# Nanobody swaps against the HopJ type III effector protein

The target is the bacterial HopJ type III effector protein: MAQSLLAQLKDGSAKFADVLAFIEARYQHTPTAFQNGTQLNAATENQGSAKVFSFAKIEGLNAENTLSLFAEHYASVLATPEATDHQNIRQFMQNGWDGIKFEGDALTAR

The starting nanobody, numbered sequentially along its chain: QVQLVESGGGLVQVGGSLRLSCVVSGSVFNIYVVGWYRQAPGKRREMVADILGSGLIFYAGSVKGRFTISRDNAKKTSYLQMNNVKPEDTGVYYCRLLSREEYWGQGTQVTVSS

Here is the predicted structure of the unmutated complex.
Amino acid sequence: MAQSLLAQLKDGSAKFADVLAFIEARYQHTPTAFQNGTQLNAATENQGSAKVFSFAKIEGLNAENTLSLFAEHYASVLATPEATDHQNIRQFMQNGWDGIKFEGDALTAR
Amino acid sequence: QVQLVESGGGLVQVGGSLRLSCVVSGSVFNIYVVGWYRQAPGKRREMVADILGSGLIFYAGSVKGRFTISRDNAKKTSYLQMNNVKPEDTGVYYCRLLSREEYWGQGTQVTVSS
């Protein structure tokens, strides 16, 4: 399932909005707070990142494949190493899965 | 209100082909996903194919290369073309539409016989 999405990200067919739509087609999202390294995310914040990290955890994705789910935003982060936007991507690049802690289940199967 | 009506199900021989249709009636706003699911007796309902709002298409591994999903927005209809069918394709096929709410058809039976 995730392999088809990853392939379409790799060939440039899929964008971040497609990743979110793919996840929402398969899971119901509950706004959930989570910590990602030094980035603290309230349940009202960064819920696109909550969906990506929760989906990637369920699918058992490694750090590199998890980052690819951010699509054009990951490319933007790679192109701007000195910027401070997209902190959830930058923190995950630094700390990987060890930095991730959710307060609950952000995704439940449909 | 919103109704999804499947048609085209029936008996098909192994290796044969069948085309399922799903007509959407009523007003639906902001369609995010159009899809087909199936359920064999005693098994969970599984995804067969999706079209996302962007037009991207995803298939279950078991049907990739054999089934094709498409849609005709003018007719508010989605299609599942089933080619080279196998016994494991037997089941009830449901069309699904995800918008702000989730809608399902009542299903159409597909039976693959040898």
């Amino acid at each position: 399932m995730a392999q088809s999405l990853l392939a379409q990200l790799k060939d440039g067919s899929a964008k971040f909005a497609d990743v979110l739509a793919f996840i929402e087609a398969r899971y119901q999202h509950t706004p959930t707070a989570f910590q990602n390294g030094t980035q603290l995310n309230a349940a009202t914040e960064n819920q696109g990142s909550a969906k990506v990290f929760s989906f990637a955890k369920i699918e058992g994705l490694n750090a590199e494949n998890t980052l690819s789910l951010f699509a054009e935003h990951y490319a933007s982060v790679l192109a701007t190493p000195e910027a401070t936007d997209h902190q959830n991507i930058r923190q995950f690049m630094q700390n990987g899965w060890d930095g991730i802690k959710f307060e609950g289940d952000a995704l439940t199967a449909r | 209100q919103v109704q999804l009506v499947e048609s085209g199900g029936g008996l098909v021989q192994v290796g044969g082909s069948l085309r399922l249709s799903c007509v959407v009636s009523g007003s639906v706003f902001n369609i995010y996903v159009v899809g087909w699911y199936r359920q064999a007796p005693g098994k969970r309902r599984e995804m067969v194919a999706d079209i996302l709002g962007s037009g991207l298409i995803f298939y279950a591994g078991s049907v990739k290369g054999r089934f094709t999903i498409s849609r005709d927005n003018a007719k508010k209809t989605s299609y599942l073309q089933m080619n080279n069918v196998k016994p494991e394709d037997t089941g009830v096929y449901y069309c699904r539409l995800l918008s702000r709410e989730e809608y399902w058809g009542q299903g159409t039976q597909v039976t693959v016989s040898s």

Every structure here is computed, and every gain, loss or neutral effect is an estimate rather than a measurement.

## V28I

With V28I, predicted binding is about the same as for the starting design. Binder position 28 is in CDR1, and neither valine nor the slightly larger isoleucine makes steady contact with the target. The starting design remains the current lead.

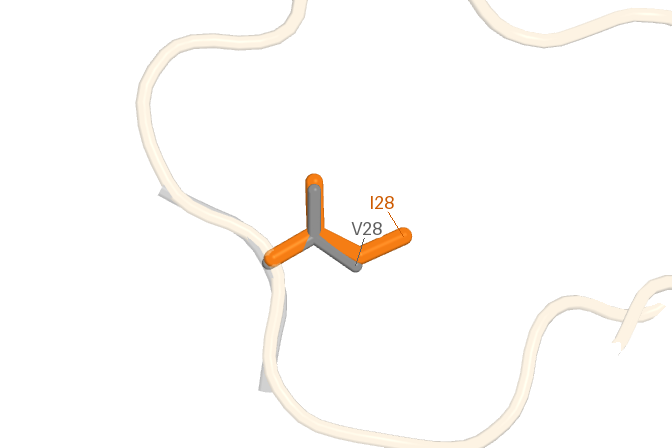
V28I, with the old side chain gray and the new one orange; target residues, blue in the close-ups, are too distant to be drawn here. In every panel, a dashed line is a polar contact in that particular model; the discussion ignores those that don't recur across predictions.

## L56G and I57L

The thing to know about L56G plus I57L is that it greatly weakens the predicted interaction. In the lead's CDR2, Leu56 lies against target Ser13, Ala14 and Asp18, while the backbone of Ile57 hydrogen-bonds to target Gln8. The mutant cannot be placed confidently on the target. Glycine removes a contact surface and loosens the backbone, which could matter, but the two swaps can't be judged separately.

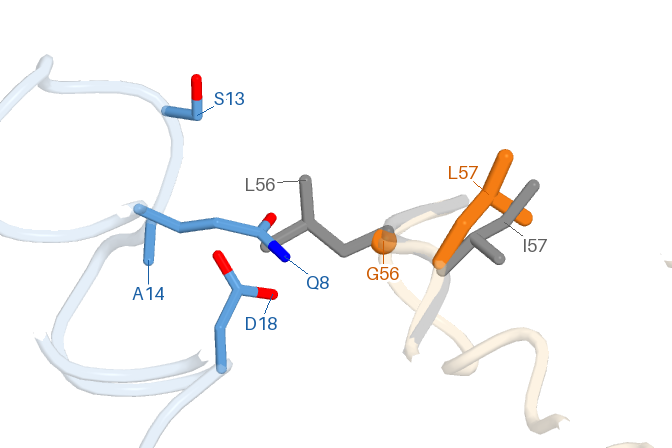
L56G and I57L laid onto the earlier pose, near target Gln8, Ser13, Ala14 and Asp18.

## F58L

In the F58L mutant, modelled binding is far weaker than in the current lead. The binder's Phe58, also in CDR2, nestles against Ser4, Leu5, Gln8 and Phe22, all in target helices. With leucine, no reliable binding arrangement emerges. Leucine is hydrophobic too, so the loss probably reflects the size and flat shape of the missing ring.

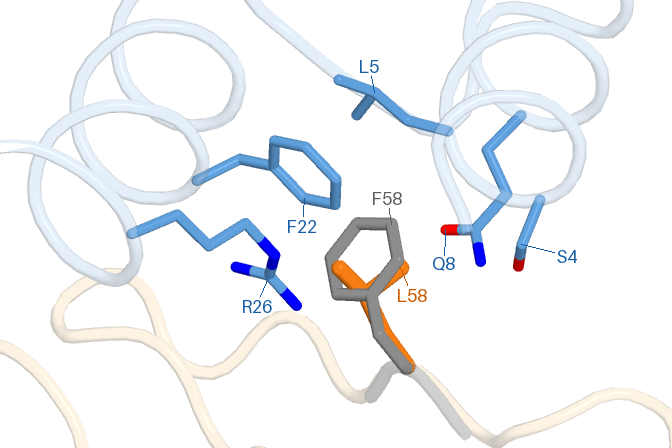
F58L beside target Ser4, Leu5, Gln8, Phe22 and Arg26.

## I57K

Applied to the current lead, I57K strongly favors predicted binding, and the swap is carried forward. Both residues make the same hydrogen bond to target Gln8 through their backbone. Lysine adds a positive charge but no new contact, so the contacts don't explain the gain.

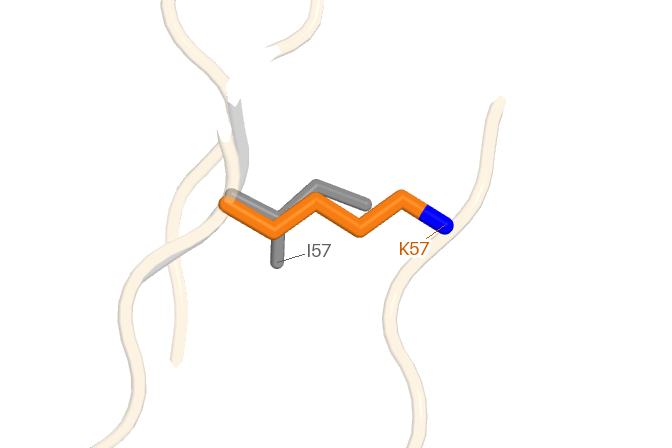
I57K, with no target residue close enough to be drawn.

## S54K and L56S

For S54K with L56S, computed binding deteriorates sharply, and the current lead stays. The binder's Ser54 hydrogen-bonds to target Asp18, which Leu56 also touches. The mutant has no dependable position on the target. Lysine might seem a natural partner for aspartate, but it may be too long for a spot that fits serine, and serine at 56 gives up leucine's nonpolar bulk. Either swap, or both, could be responsible.

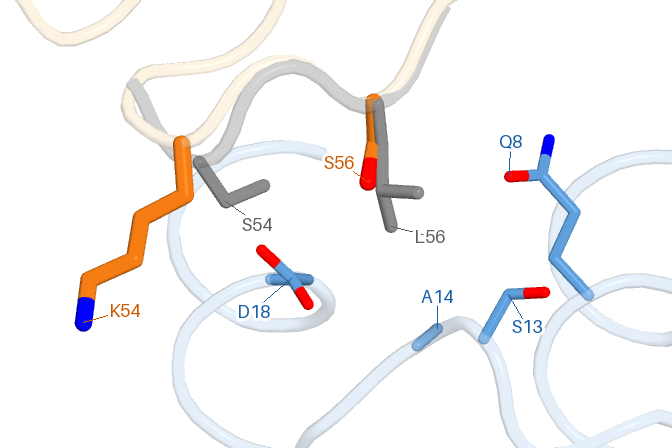
S54K and L56S laid onto the earlier pose, near target Gln8, Ser13, Ala14 and Asp18.

## L56P

L56P weakens the predicted interaction by a large margin. Proline at this binder position still touches target Asp18, but it loses leucine's contacts with the loop residues Ser13 and Ala14. Its ring folds back onto the backbone, so it likely lacks the reach and may also constrain CDR2. Leucine stays.

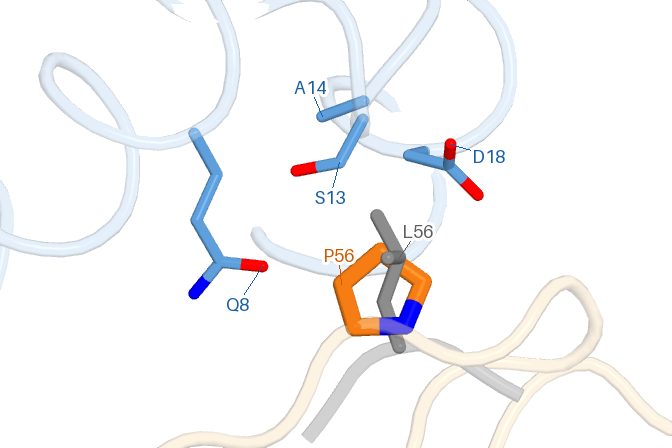
L56P beside target Gln8, Ser13, Ala14 and Asp18.

## R100G

In the R100G mutant, predicted binding is stronger, making this the current lead. Neither arginine nor glycine at this CDR3 position touches the target steadily, and elsewhere binder Val33 loses its contact with target Ala25. Removing a charge or freeing the loop might help indirectly, but the contacts offer no clear reason.

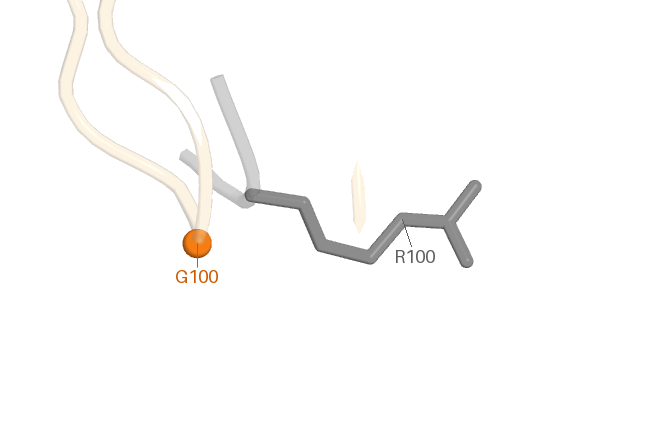
R100G, with no target residue near enough to appear.

## N30S and V34I

Applied to the current lead, N30S plus V34I is computed to be roughly binding-neutral. Both positions are in the binder's CDR1 and lack steady target contacts before and after. That fits modest swaps having little effect, and the pair is not kept.

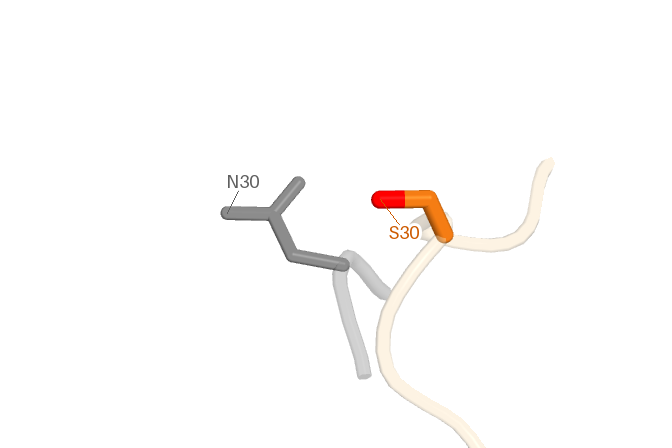
N30S, with the old binder laid onto the new pose and no target residue close enough to be drawn.

## L52G

With L52G, predicted binding falls far below that of the current lead. The binder's Leu52, in CDR2, rests on Asp18 and Ala21 along a target helix, whereas glycine has no steady contact. Binder Val33 regains target Ala25 and Leu56 picks up Gln8, but these evidently don't compensate. A small helix residue like alanine leaves room for a larger nonpolar partner, which is probably what leucine supplies.

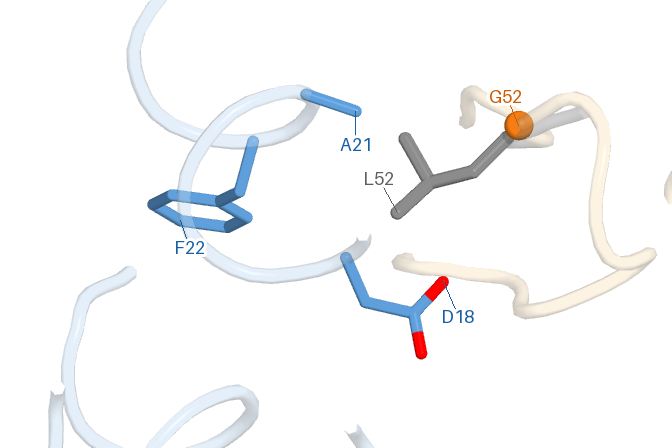
L52G beside target Asp18, Ala21 and Phe22.

## K57I

The thing to know about K57I is that it leaves the predicted interaction essentially alone, so the current lead keeps lysine. The backbone hydrogen bond to target Gln8 persists, and binder Leu52 gains a contact with target Phe22.

This reverses a swap that earlier gave a large predicted gain. The lead has since acquired R100G, so lysine's benefit may depend on the rest of the sequence, or the difference may reflect uncertainty in the estimates.

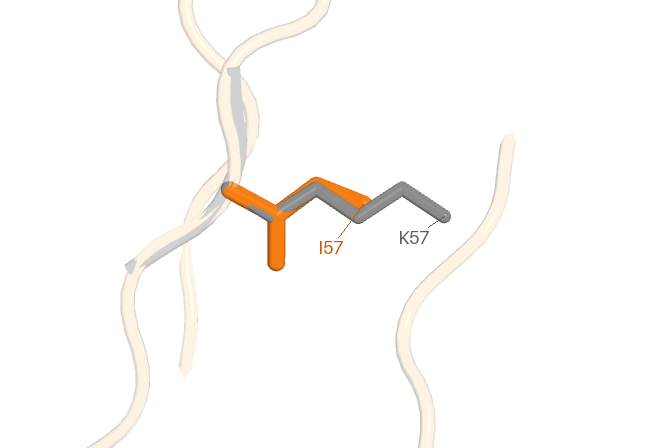
K57I, with no target residue within drawing range.

## L56H

In the L56H mutant, modelled binding is weaker than in the current lead. Histidine keeps leucine's contacts with target Ser13, Ala14 and Asp18. It also touches Gln8 and hydrogen-bonds to Gln8, Asp18 and the Ser13 backbone, while binder Val33 regains target Ala25.

Extra contacts don't guarantee a better design. Burying polar groups means stripping water from them, and the new bonds may not repay that cost. Together with the proline result, this suggests that position 56 needs both reach and nonpolar character.

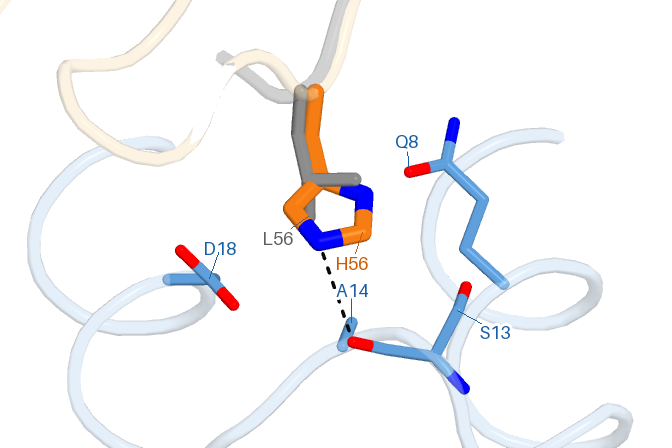
L56H beside target Gln8, Ser13, Ala14 and Asp18.

## V28I and V34I

Applied together, V28I and V34I make little difference to predicted binding and are not carried forward. Neither CDR1 position has a steady target contact with either side chain. Target Ala25 trades partners, gaining binder Val33 and losing binder Leu98, with no apparent net effect.

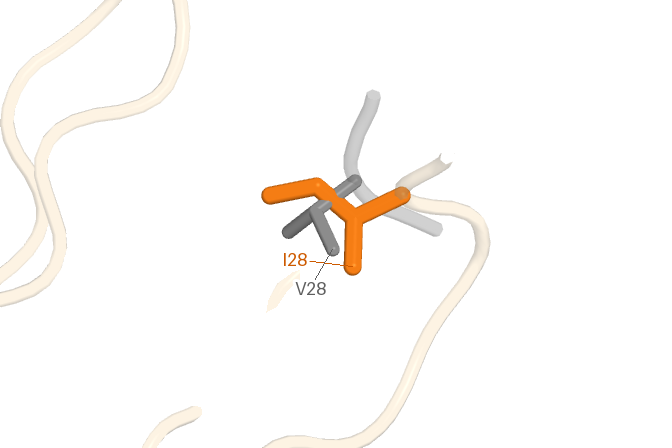
V28I, with no target residue nearby to draw.

## F58V

For F58V, computed binding deteriorates greatly. Valine keeps only the contact with target Phe22, losing Ser4, Leu5 and Gln8. The rest of the binder adjusts: Val33 meets target Ala25, Leu52 meets Phe22, Leu56 trades Ser13 for Gln8, and Arg96 is no longer near the like-charged Arg110. None of this rescues the mutant, presumably because valine is too short to span the two helices as phenylalanine does.

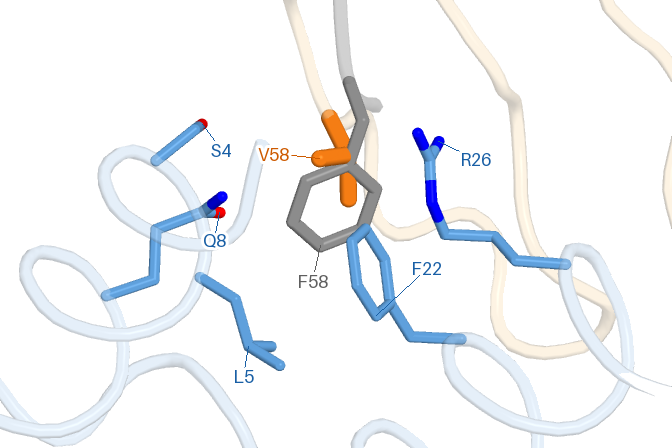
F58V beside target Ser4, Leu5, Gln8, Phe22 and Arg26.

## N30S and I31T

N30S with I31T strengthens the predicted interaction, and both swaps join the current lead. These CDR1 positions have no steady target contact before or after, so the contacts leave the gain unexplained. N30S was neutral alongside V34I, which hints at a role for the more polar threonine, but I31T is never tested alone and the credit belongs to the pair.

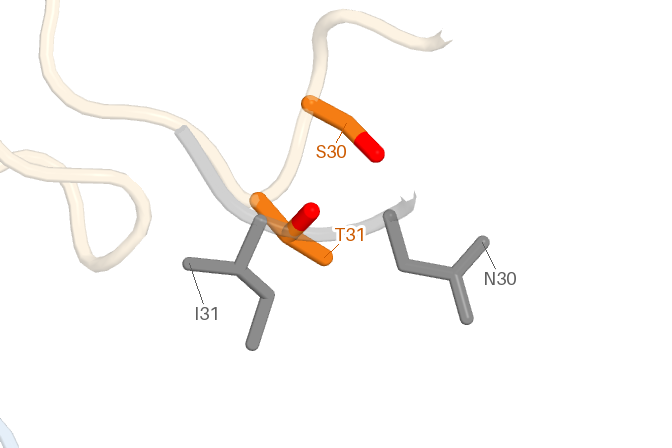
N30S and I31T, with the old binder laid onto the new pose and no target residue close enough to appear.

## L98D

In the L98D mutant, predicted binding is far weaker than in the current lead. The binder's Leu98, in CDR3, sits against target Ala25 and Arg110, and with aspartate the complex can't be modelled confidently. Pairing with the arginine might look attractive, but leucine probably uses the nonpolar parts of these residues. A short, charged side chain suits that surface poorly and could also be repelled by nearby target Glu24.

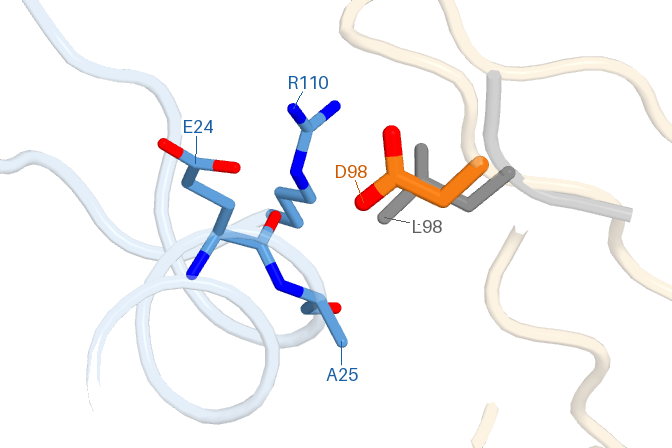
L98D beside target Glu24, Ala25 and Arg110.

## F58M

Applied to the current lead, F58M strongly disfavors predicted binding. Where the binder's phenylalanine meets target Ser4, Leu5, Gln8 and Phe22, methionine yields no trustworthy placement. It is long and nonpolar, but its flexible chain likely can't stand in for a broad, rigid ring.

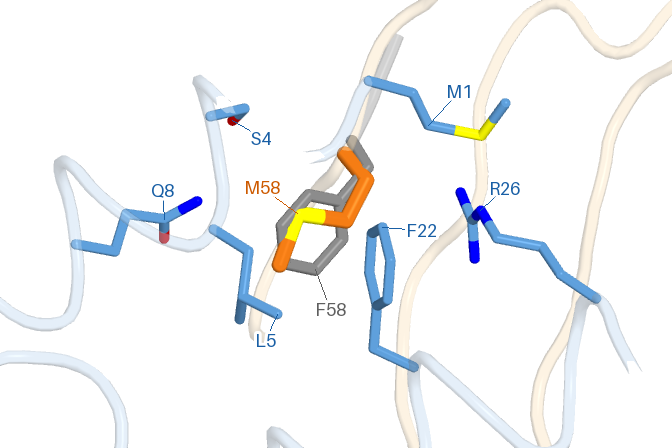
F58M beside target Met1, Ser4, Leu5, Gln8, Phe22 and Arg26.

## F58L

With F58L in the updated lead, computed binding again drops steeply. Leucine once more replaces the ring lying against target Ser4, Leu5, Gln8 and Phe22 and leaves the binding arrangement uncertain. The swaps gained elsewhere apparently don't lessen the need for Phe58.

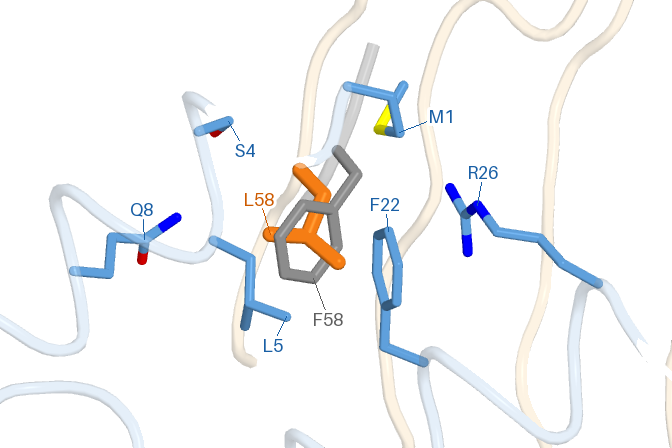
F58L near target Met1, Ser4, Leu5, Gln8, Phe22 and Arg26.

## What this target wants from a binder

The best design overall carries N30S, I31T, I57K and R100G: QVQLVESGGGLVQVGGSLRLSCVVSGSVFSTYVVGWYRQAPGKRREMVADILGSGLKFYAGSVKGRFTISRDNAKKTSYLQMNNVKPEDTGVYYCRLLSGEEYWGQGTQVTVSS

Its interface is modelled confidently, and its predicted binding is far better than that of the starting design.

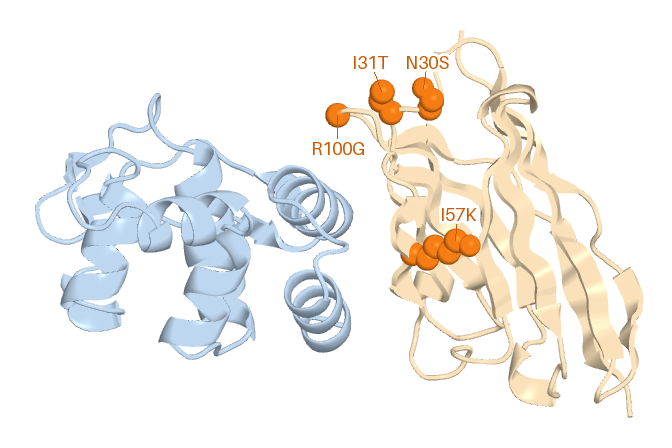
The final complex, with the target pale blue, the binder pale orange and side chains that differ from the start as orange spheres.

The predictions favor an interface built around CDR2. Keep the aromatic Phe58 against target Ser4, Leu5, Gln8 and Phe22. Keep leucine-sized nonpolar side chains at binder position 52, over Asp18 and Ala21, and at 56, over Ser13, Ala14 and Asp18. In CDR3, Leu98 gives similar cover to Ala25 and Arg110.

Polar contacts surround these. Binder Asp50 forms a salt bridge with target Arg26, Ser54 hydrogen-bonds to Asp18, and the backbone of 57 bonds to Gln8. Binder Arg96 bonds to the Ala25 backbone despite lying near Arg110, and framework Met47 adds a nonpolar contact with target Met1. Asp50, Arg96 and Met47 are never swapped, and Ser54 only as part of a pair, so their individual importance is unknown.

The predictions disfavor leucine, valine or methionine at 58, glycine at 52, proline or histidine at 56, and aspartate at 98. The predicted gains all come from side chains without steady target contacts: Gly100, Ser30 with Thr31, and, less consistently, Lys57. That favors preserving the side chains that already fit and exploring the positions around them.